Substitutions in an antibody Fv against a bacterial DUF3173 protein

A glutamate at the end of a helix stands out in this site on the target, a bacterial DUF3173 domain-containing protein: it faces both basic and acidic side chains of the starting antibody. Around it lie helical surfaces mixing tyrosine, methionine and polar residues.

The target sequence is: MITISKNEIMIQTGYTHSIASRIIREAKQYMVNEGYNFYANKRLNRVPVEVVNQMLGIELKGSEYIGNIPPER

The starting heavy and light variable domains are: VH: EVQLVQSGAEVKKPGSSVKVSCKASGGTSKSLKSSWVRQAPGQGLEWMGAIDPVFDTVNYAQKFQGRVTITADESTSTAYMELSSLRSEDTAVYYCAREIYIFYEGIYWGQGTLVTVSS VL: NFMLTQPHSVSESPGKTVTISCTRSSGDDINSYFQWYQQRPGSAPTTVIYESTKRASGVPDRFSGSIDSSSNSASLTISGLKTEDEADYYCQSRDRTIGADIFGGGTKLTVL

Structure prediction before any mutation:
Amino acid sequence: MITISKNEIMIQTGYTHSIASRIIREAKQYMVNEGYNFYANKRLNRVPVEVVNQMLGIELKGSEYIGNIPPER
Amino acid sequence: EVQLVQSGAEVKKPGSSVKVSCKASGGTSKSLKSSWVRQAPGQGLEWMGAIDPVFDTVNYAQKFQGRVTITADESTSTAYMELSSLRSEDTAVYYCAREIYIFYEGIYWGQGTLVTVSS
Amino acid sequence: NFMLTQPHSVSESPGKTVTISCTRSSGDDINSYFQWYQQRPGSAPTTVIYESTKRASGVPDRFSGSIDSSSNSASLTISGLKTEDEADYYCQSRDRTIGADIFGGGTKLTVL
């Protein structure tokens, strides 16, 4: 799964820390609303890049993250 | 500011179909989920289904499965709901609702579309 | 899927506080939040509360939402009640296993 962090959002957009944190929080909320309980973790700092791109109407570049983020529900 | 504008009222005969549109404009470029909710005269709100363009999924309430089709055209920011095999009990106001997550976050409602089914 | 139960009607005097309850019949999914919608006669619904406790833009701070996970329920509280608050109020929650939105039957608030 291609994901994006707060810092990657800030670098690519120039958004403030506050705005980038809100984007991560809302993307996590969206994933939780769709049944992905993994994203209820408050310490999680990466979200699917496609969710962010749909929310913003832009095309950010994510990274392939191999850690504990599941690719599916 | 986000606005959802629906197509105008329709009068239909039993057995026909109706297609209602819902166009988003204003403060956001995209919605992630578009839902359709109806309200028969004097009755409560009844969920019909929703489309999610991120997952390319459509979910329908069991009651409407087989009669309802929900689609979206992201290039025009327009969602559609089509209800077939209309009966008199389908007479209702049909609402669209959209979830917005960033800037103007919340759930926004269209003005409603009255569909009257009469013989 | 579950049902949401609301009182059919509530009434209270201007300046007082009213609480409208919304109880989920089954499941205790802590990640399934509640929304509250207001509908005045002849008008479309508008959002008052989303994500259980967050006020929608333009909603006065005398409106508040809360949850009680031990009773699998949510509440909408309106303090400093005004005559313009007279409306129907609907709660809504999502069954996340099937992706369906469930609406309560609605509560008619009368301000006497």

Every structure and change in binding described here comes from a computational model that assesses predicted interfaces, and none is measured. Numbering runs sequentially along each chain and follows no antibody scheme. Each step makes a substitution in the incumbent, the best design so far, and is compared with it.

What is your call on light p.Arg96Asn: keep, cut, or indifferent? Cut; predicted binding worsens greatly. In the incumbent, this CDR-L3 arginine hydrogen-bonds to target Asn37 and the backbone of target Val32, and rests against target Asn33 and Gly35. Asparagine can also donate hydrogen bonds, but probably lacks the reach. The variant cannot be placed reliably, so its own contacts are unknown.

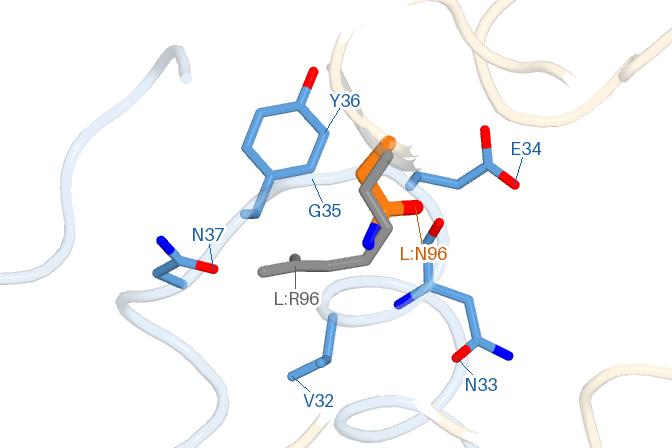
Light p.Arg96Asn is overlaid on the incumbent's pose, with the old side chain gray, the new one orange and target Val32 through Asn37 blue. The close-ups each come from a single predicted structure, whose polar contacts are dashed; the discussion ignores those that don't recur across predictions.

Does light p.Arg96Leu give better affinity than the incumbent has? No, predicted affinity is poorer, and the binding mode is uncertain. Leucine offers a hydrocarbon surface, but its side chain cannot replace the hydrogen bonds to target Val32 and Asn37, which may explain the loss.

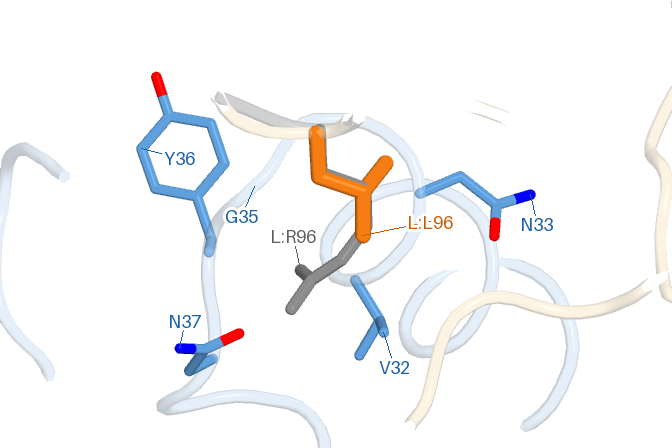
Light p.Arg96Leu is overlaid on the incumbent's pose beside target Val32, Asn33, Gly35 and Asn37.

Would heavy p.Tyr101Ser be a step backward? No, the prediction is more like standing still, and the incumbent stays. The CDR-H3 tyrosine lies against target Glu26, Tyr30 and Met55, whereas serine makes no lasting contact. The contacts do not explain why losing the ring costs so little.

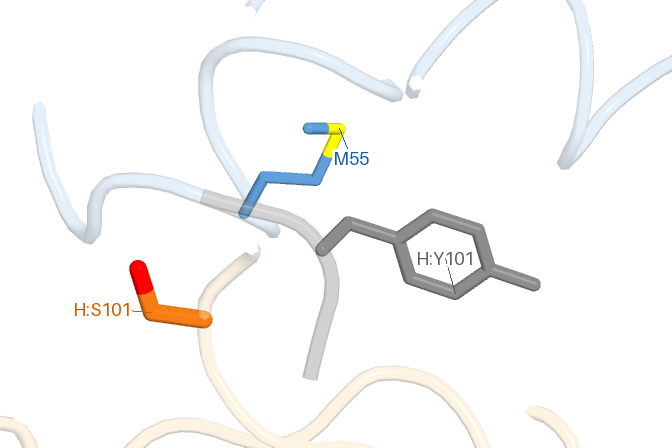
Heavy p.Tyr101Ser appears near target Met55, with the incumbent overlaid on the new pose.

Does heavy p.Asp52Trp hurt or help binding? It hurts in the model. The CDR-H2 aspartate hydrogen-bonds to target Tyr30, although it sits near the like charge of target Glu34. Tryptophan yields no dependable pose. Its bulk and the loss of the aspartate's hydrogen bond plausibly outweigh any relief from repulsion.

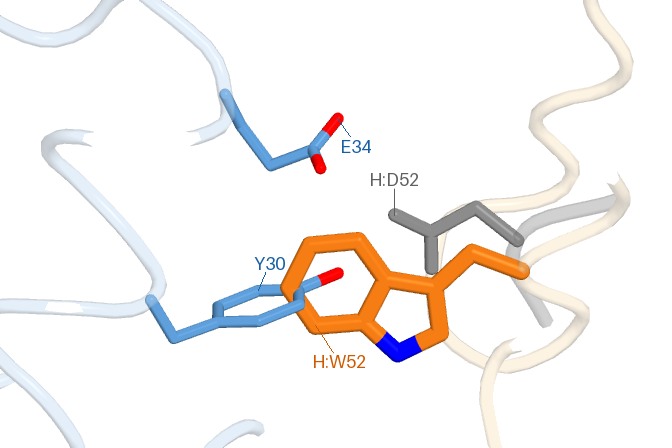
Heavy p.Asp52Trp is overlaid on the incumbent's pose beside target Tyr30 and Glu34.

Is light p.Asp28Gly harmful or helpful to the complex? Harmful, by prediction. This CDR-L1 aspartate has no persistent target contact and the variant's placement is uncertain, so contacts offer no explanation. Glycine might loosen the loop, but that is conjecture.

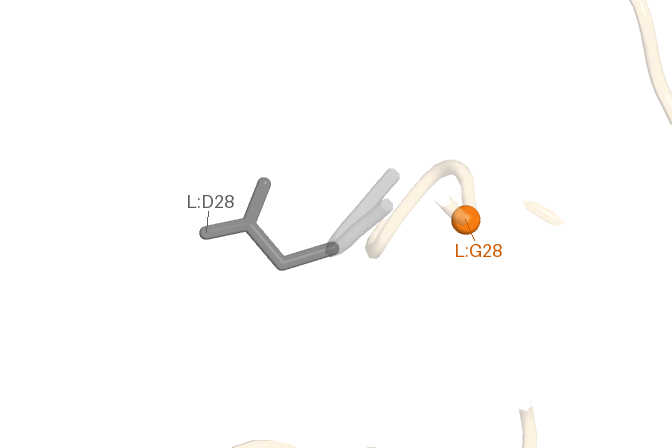
Light p.Asp28Gly is overlaid on the incumbent's pose, with no target residue near enough to draw.

How is binding affected by heavy p.Tyr101His? Negatively, in the computation. No trustworthy pose shows whether histidine keeps the tyrosine's contacts with target Glu26, Tyr30 and Met55. Since serine is tolerated, smaller size alone cannot be the reason; the imidazole itself may suit these surroundings poorly.

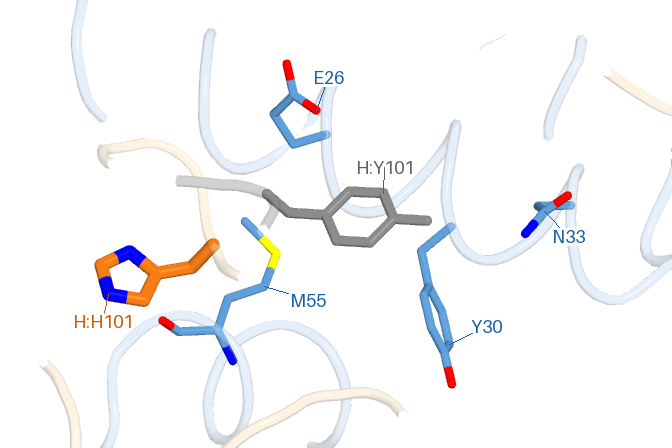
Heavy p.Tyr101His is shown with target Glu26, Tyr30, Asn33 and Met55.

Keep, cut, or indifferent: which fits light p.Arg94Asn? Cut; modelled binding falls sharply. This CDR-L3 arginine forms a salt bridge with target Glu34, and the shorter, neutral asparagine cannot. The variant has no well-defined pose. Positive charge probably matters here all the more because heavy Asp52 also lies near that glutamate.

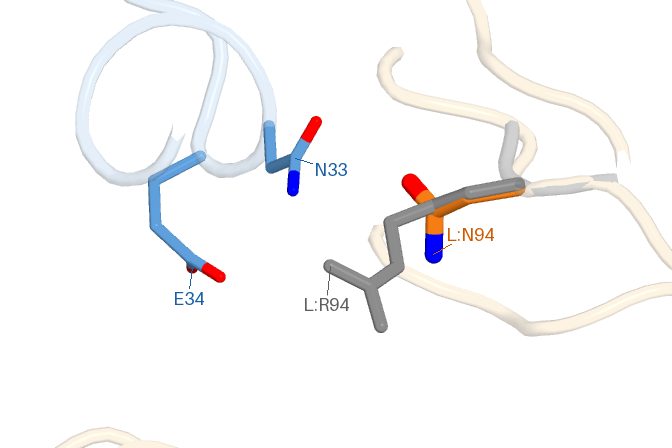
Light p.Arg94Asn is overlaid on the incumbent's pose beside target Asn33 and Glu34.

Does heavy p.Ser29Thr improve on the incumbent's affinity? No, computed affinity is poorer. The CDR-H1 serine holds no stable contact with the target, and the threonine variant cannot be positioned with confidence. Branching near the backbone could disturb the loop, but the contacts leave this result unexplained.

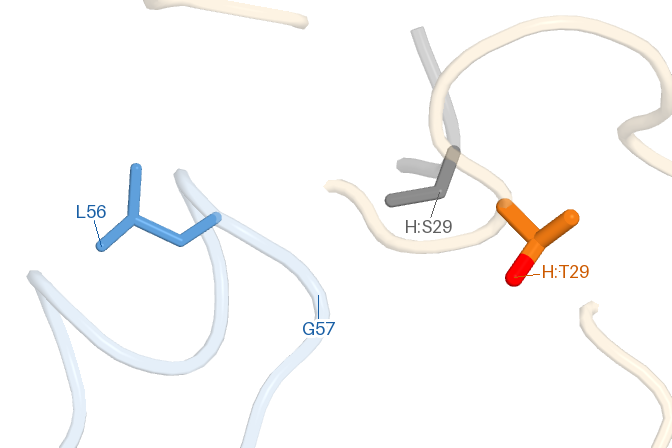
Heavy p.Ser29Thr is shown with target Leu56 and Gly57.

Would heavy p.Tyr101Trp set this binder back? No, predicted binding is about level, and the incumbent stays. Tryptophan keeps contact with target Glu26 and Met55, gives up Tyr30 and reaches Ile23 and Leu56. Meanwhile, heavy Ile102 loses target Ile23 and Met55, and light Lys54 loses its salt bridge to target Glu26. The larger ring seems to take over surface its neighbour already covers, so gains and losses may cancel.

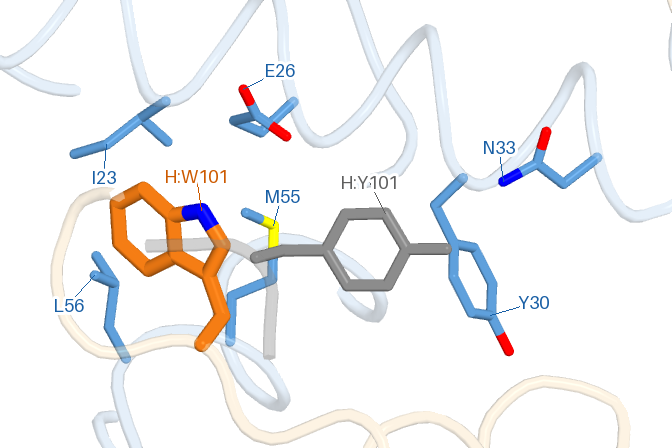
Heavy p.Tyr101Trp is shown with target Ile23, Glu26, Tyr30, Met55 and Leu56.

Would you say light p.Arg96Ala hurts or helps? It hurts predicted binding and leaves the pose unresolved. A methyl group cannot make the arginine's hydrogen bonds to target Val32 and Asn37. Losing them could account for alanine, leucine and asparagine alike, though not for asparagine faring worst.

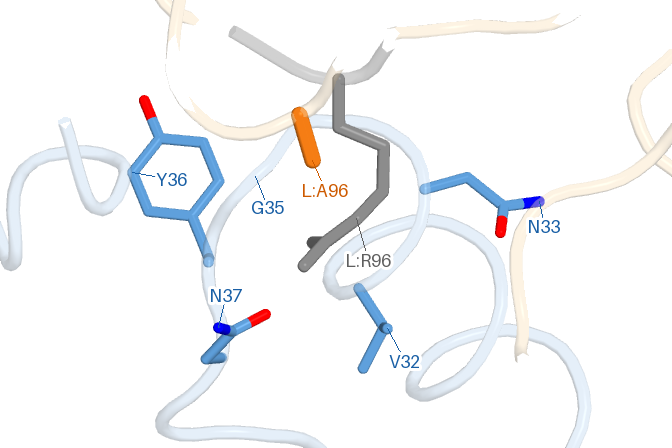
Light p.Arg96Ala is shown with target Val32, Asn33, Gly35 and Asn37.

Is heavy p.Lys30Tyr harmful or helpful to the complex? Harmful, according to the model. The CDR-H1 lysine leans on target Gln54, while the tyrosine variant has no reliable placement. A rigid aromatic ring may fit near this helix end less easily than a flexible, charged chain.

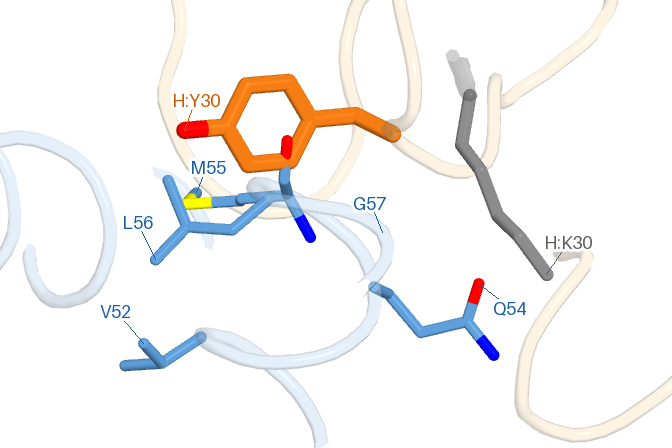
Heavy p.Lys30Tyr is overlaid on the incumbent's pose beside target Val52 and Gln54 through Gly57.

How does binding respond to heavy p.Tyr101Asp? Negatively, by prediction, with the pose left in doubt. The tyrosine touches target Glu26, Tyr30 and Met55, so aspartate would put a negative charge near another acid and a nonpolar surface. That could explain why it carries a cost that neutral serine avoids.

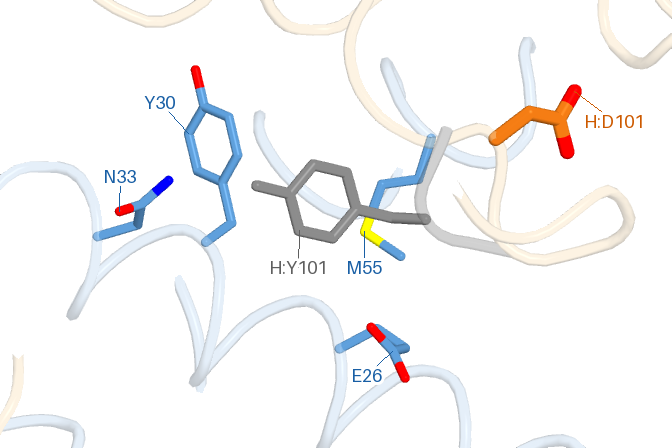
Heavy p.Tyr101Asp is shown with target Glu26, Tyr30, Asn33 and Met55.

What is your call on heavy p.Pro53Leu: keep, cut, or indifferent? Keep; predicted binding improves greatly, and this variant becomes the incumbent. The CDR-H2 proline has no sustained target contact, and leucine only grazes target Gln54. Elsewhere, heavy Val54 gains contact with target Glu50 and Val51, and heavy Glu74 hydrogen-bonds to target Gln54, while heavy Phe55 lets go of target Glu34 and Tyr36. Proline restricts the backbone, so replacing it plausibly lets the loop settle better against the target helix.

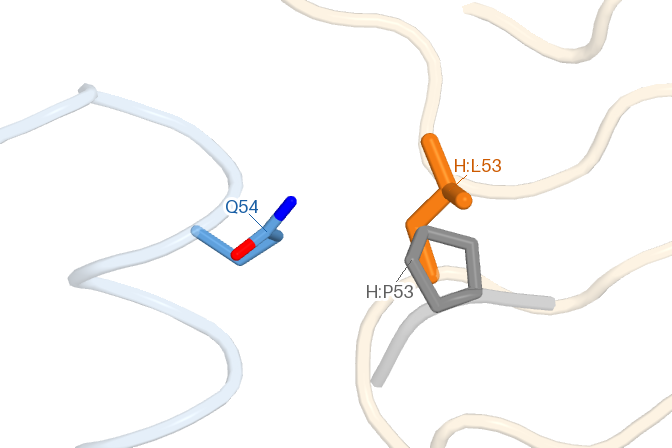
Heavy p.Pro53Leu is shown with target Gln54.

With heavy Leu53 in place, does light p.Arg96Asn give better affinity than the incumbent has? No, expected affinity is far poorer. The incumbent's arginine still bonds to target Val32 and Asn37 and lies along Asn33 and Gly35, and asparagine again gives no credible pose. The heavy-chain improvement apparently cannot stand in for this light-chain anchor.

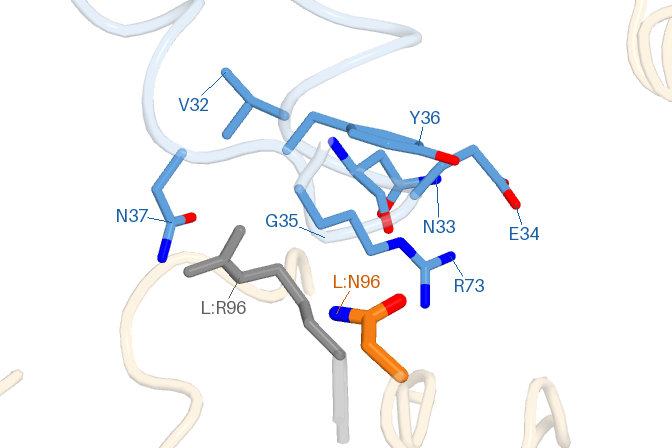
Light p.Arg96Asn is shown with target Val32 through Asn37 and Arg73.

Would heavy p.Glu105Pro be a step backward? No, it is a large predicted step forward, and it joins heavy Leu53 in a new incumbent. Before the substitution, this CDR-H3 glutamate forms a salt bridge with target Arg22 but also sits near the like charge of target Glu26. Proline makes no consistent target contact. Target Gln54 gains a backbone hydrogen bond from heavy Ser31 and loses its bond to heavy Glu74. Less repulsion, a stiffer loop or both may outweigh the lost salt bridge; this step cannot separate those effects.

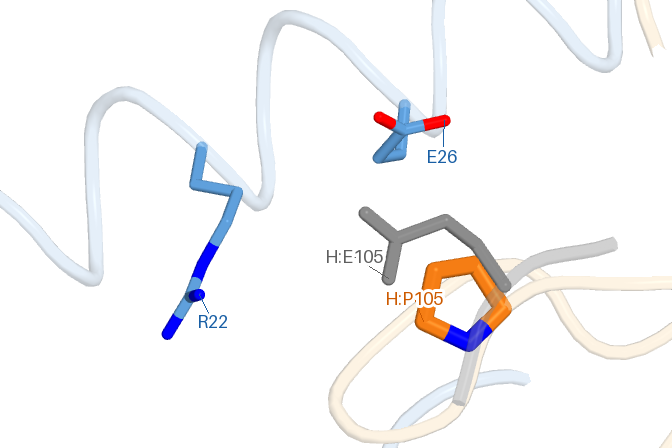
Heavy p.Glu105Pro is shown with target Arg22 and Glu26.

Does light p.Gly99Val hurt or help binding? Neither, in the model, so the incumbent keeps glycine. This CDR-L3 glycine just brushes target Arg73, and valine makes fuller contact with it. That arginine ends the target chain and may be too mobile to reward extra packing.

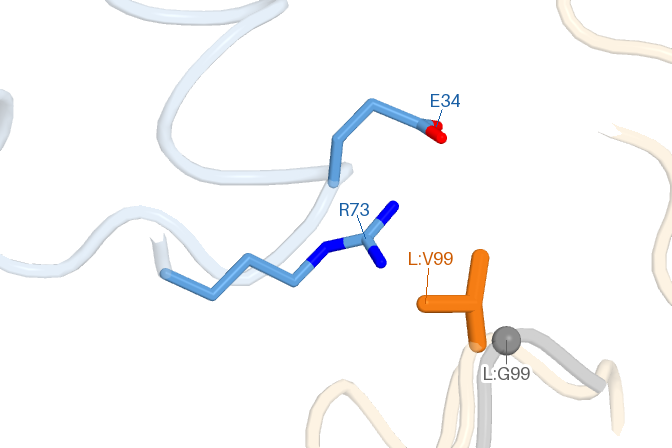
Light p.Gly99Val is shown with target Glu34 and Arg73.

The best design overall carries heavy p.Pro53Leu and heavy p.Glu105Pro with an unchanged light chain. It is predicted to bind far better than the start, and its interface is modelled with confidence.

Its sequences are: VH: EVQLVQSGAEVKKPGSSVKVSCKASGGTSKSLKSSWVRQAPGQGLEWMGAIDLVFDTVNYAQKFQGRVTITADESTSTAYMELSSLRSEDTAVYYCAREIYIFYPGIYWGQGTLVTVSS VL: NFMLTQPHSVSESPGKTVTISCTRSSGDDINSYFQWYQQRPGSAPTTVIYESTKRASGVPDRFSGSIDSSSNSASLTISGLKTEDEADYYCQSRDRTIGADIFGGGTKLTVL

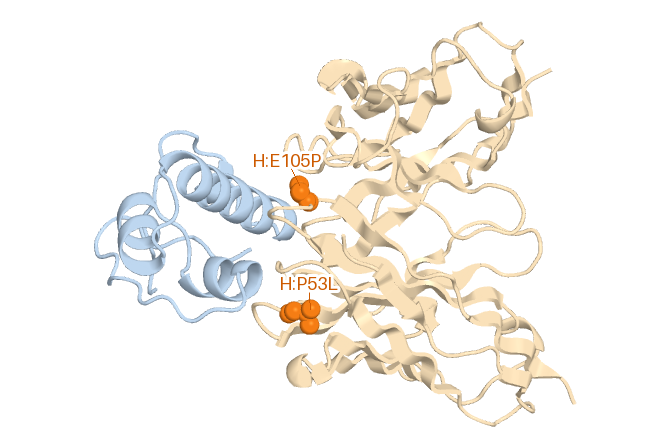
The whole final complex has the target in pale blue and the binder in pale orange, with heavy Leu53 and Pro105 as orange spheres.

Against this target, the predictions favor long, basic side chains around the helix end at target Glu34. Light Arg94 and heavy Lys33 form salt bridges with that glutamate, while light Arg96 hydrogen-bonds to target Asn37 and the Val32 backbone. Every tested replacement of either arginine weakens predicted binding. Nearby, the predictions prefer the small hydrogen-bond acceptor heavy Asp52 to a bulky ring facing target Tyr30.

The favored design also covers the target helices with nonpolar side chains. Heavy Leu32, Val54 and Phe55 surround target Tyr30, heavy Ile102 meets target Ile23 and Met55, and heavy Phe103 meets target Leu56, although no step tests these binder positions. Heavy Tyr101 lies against target Glu26, Gln29 and Tyr30 and hydrogen-bonds to Asn33. In the starting design, its position accepts serine or tryptophan without gain, but disfavors histidine and aspartate.

Loop positions with little direct contact matter too: the predictions favor leucine over proline at heavy position 53, and proline over glutamate at heavy position 105, near target Glu26. They argue against glycine at light position 28, threonine at heavy position 29 and tyrosine at heavy position 30, and give no reason to add bulk merely to touch more of the target.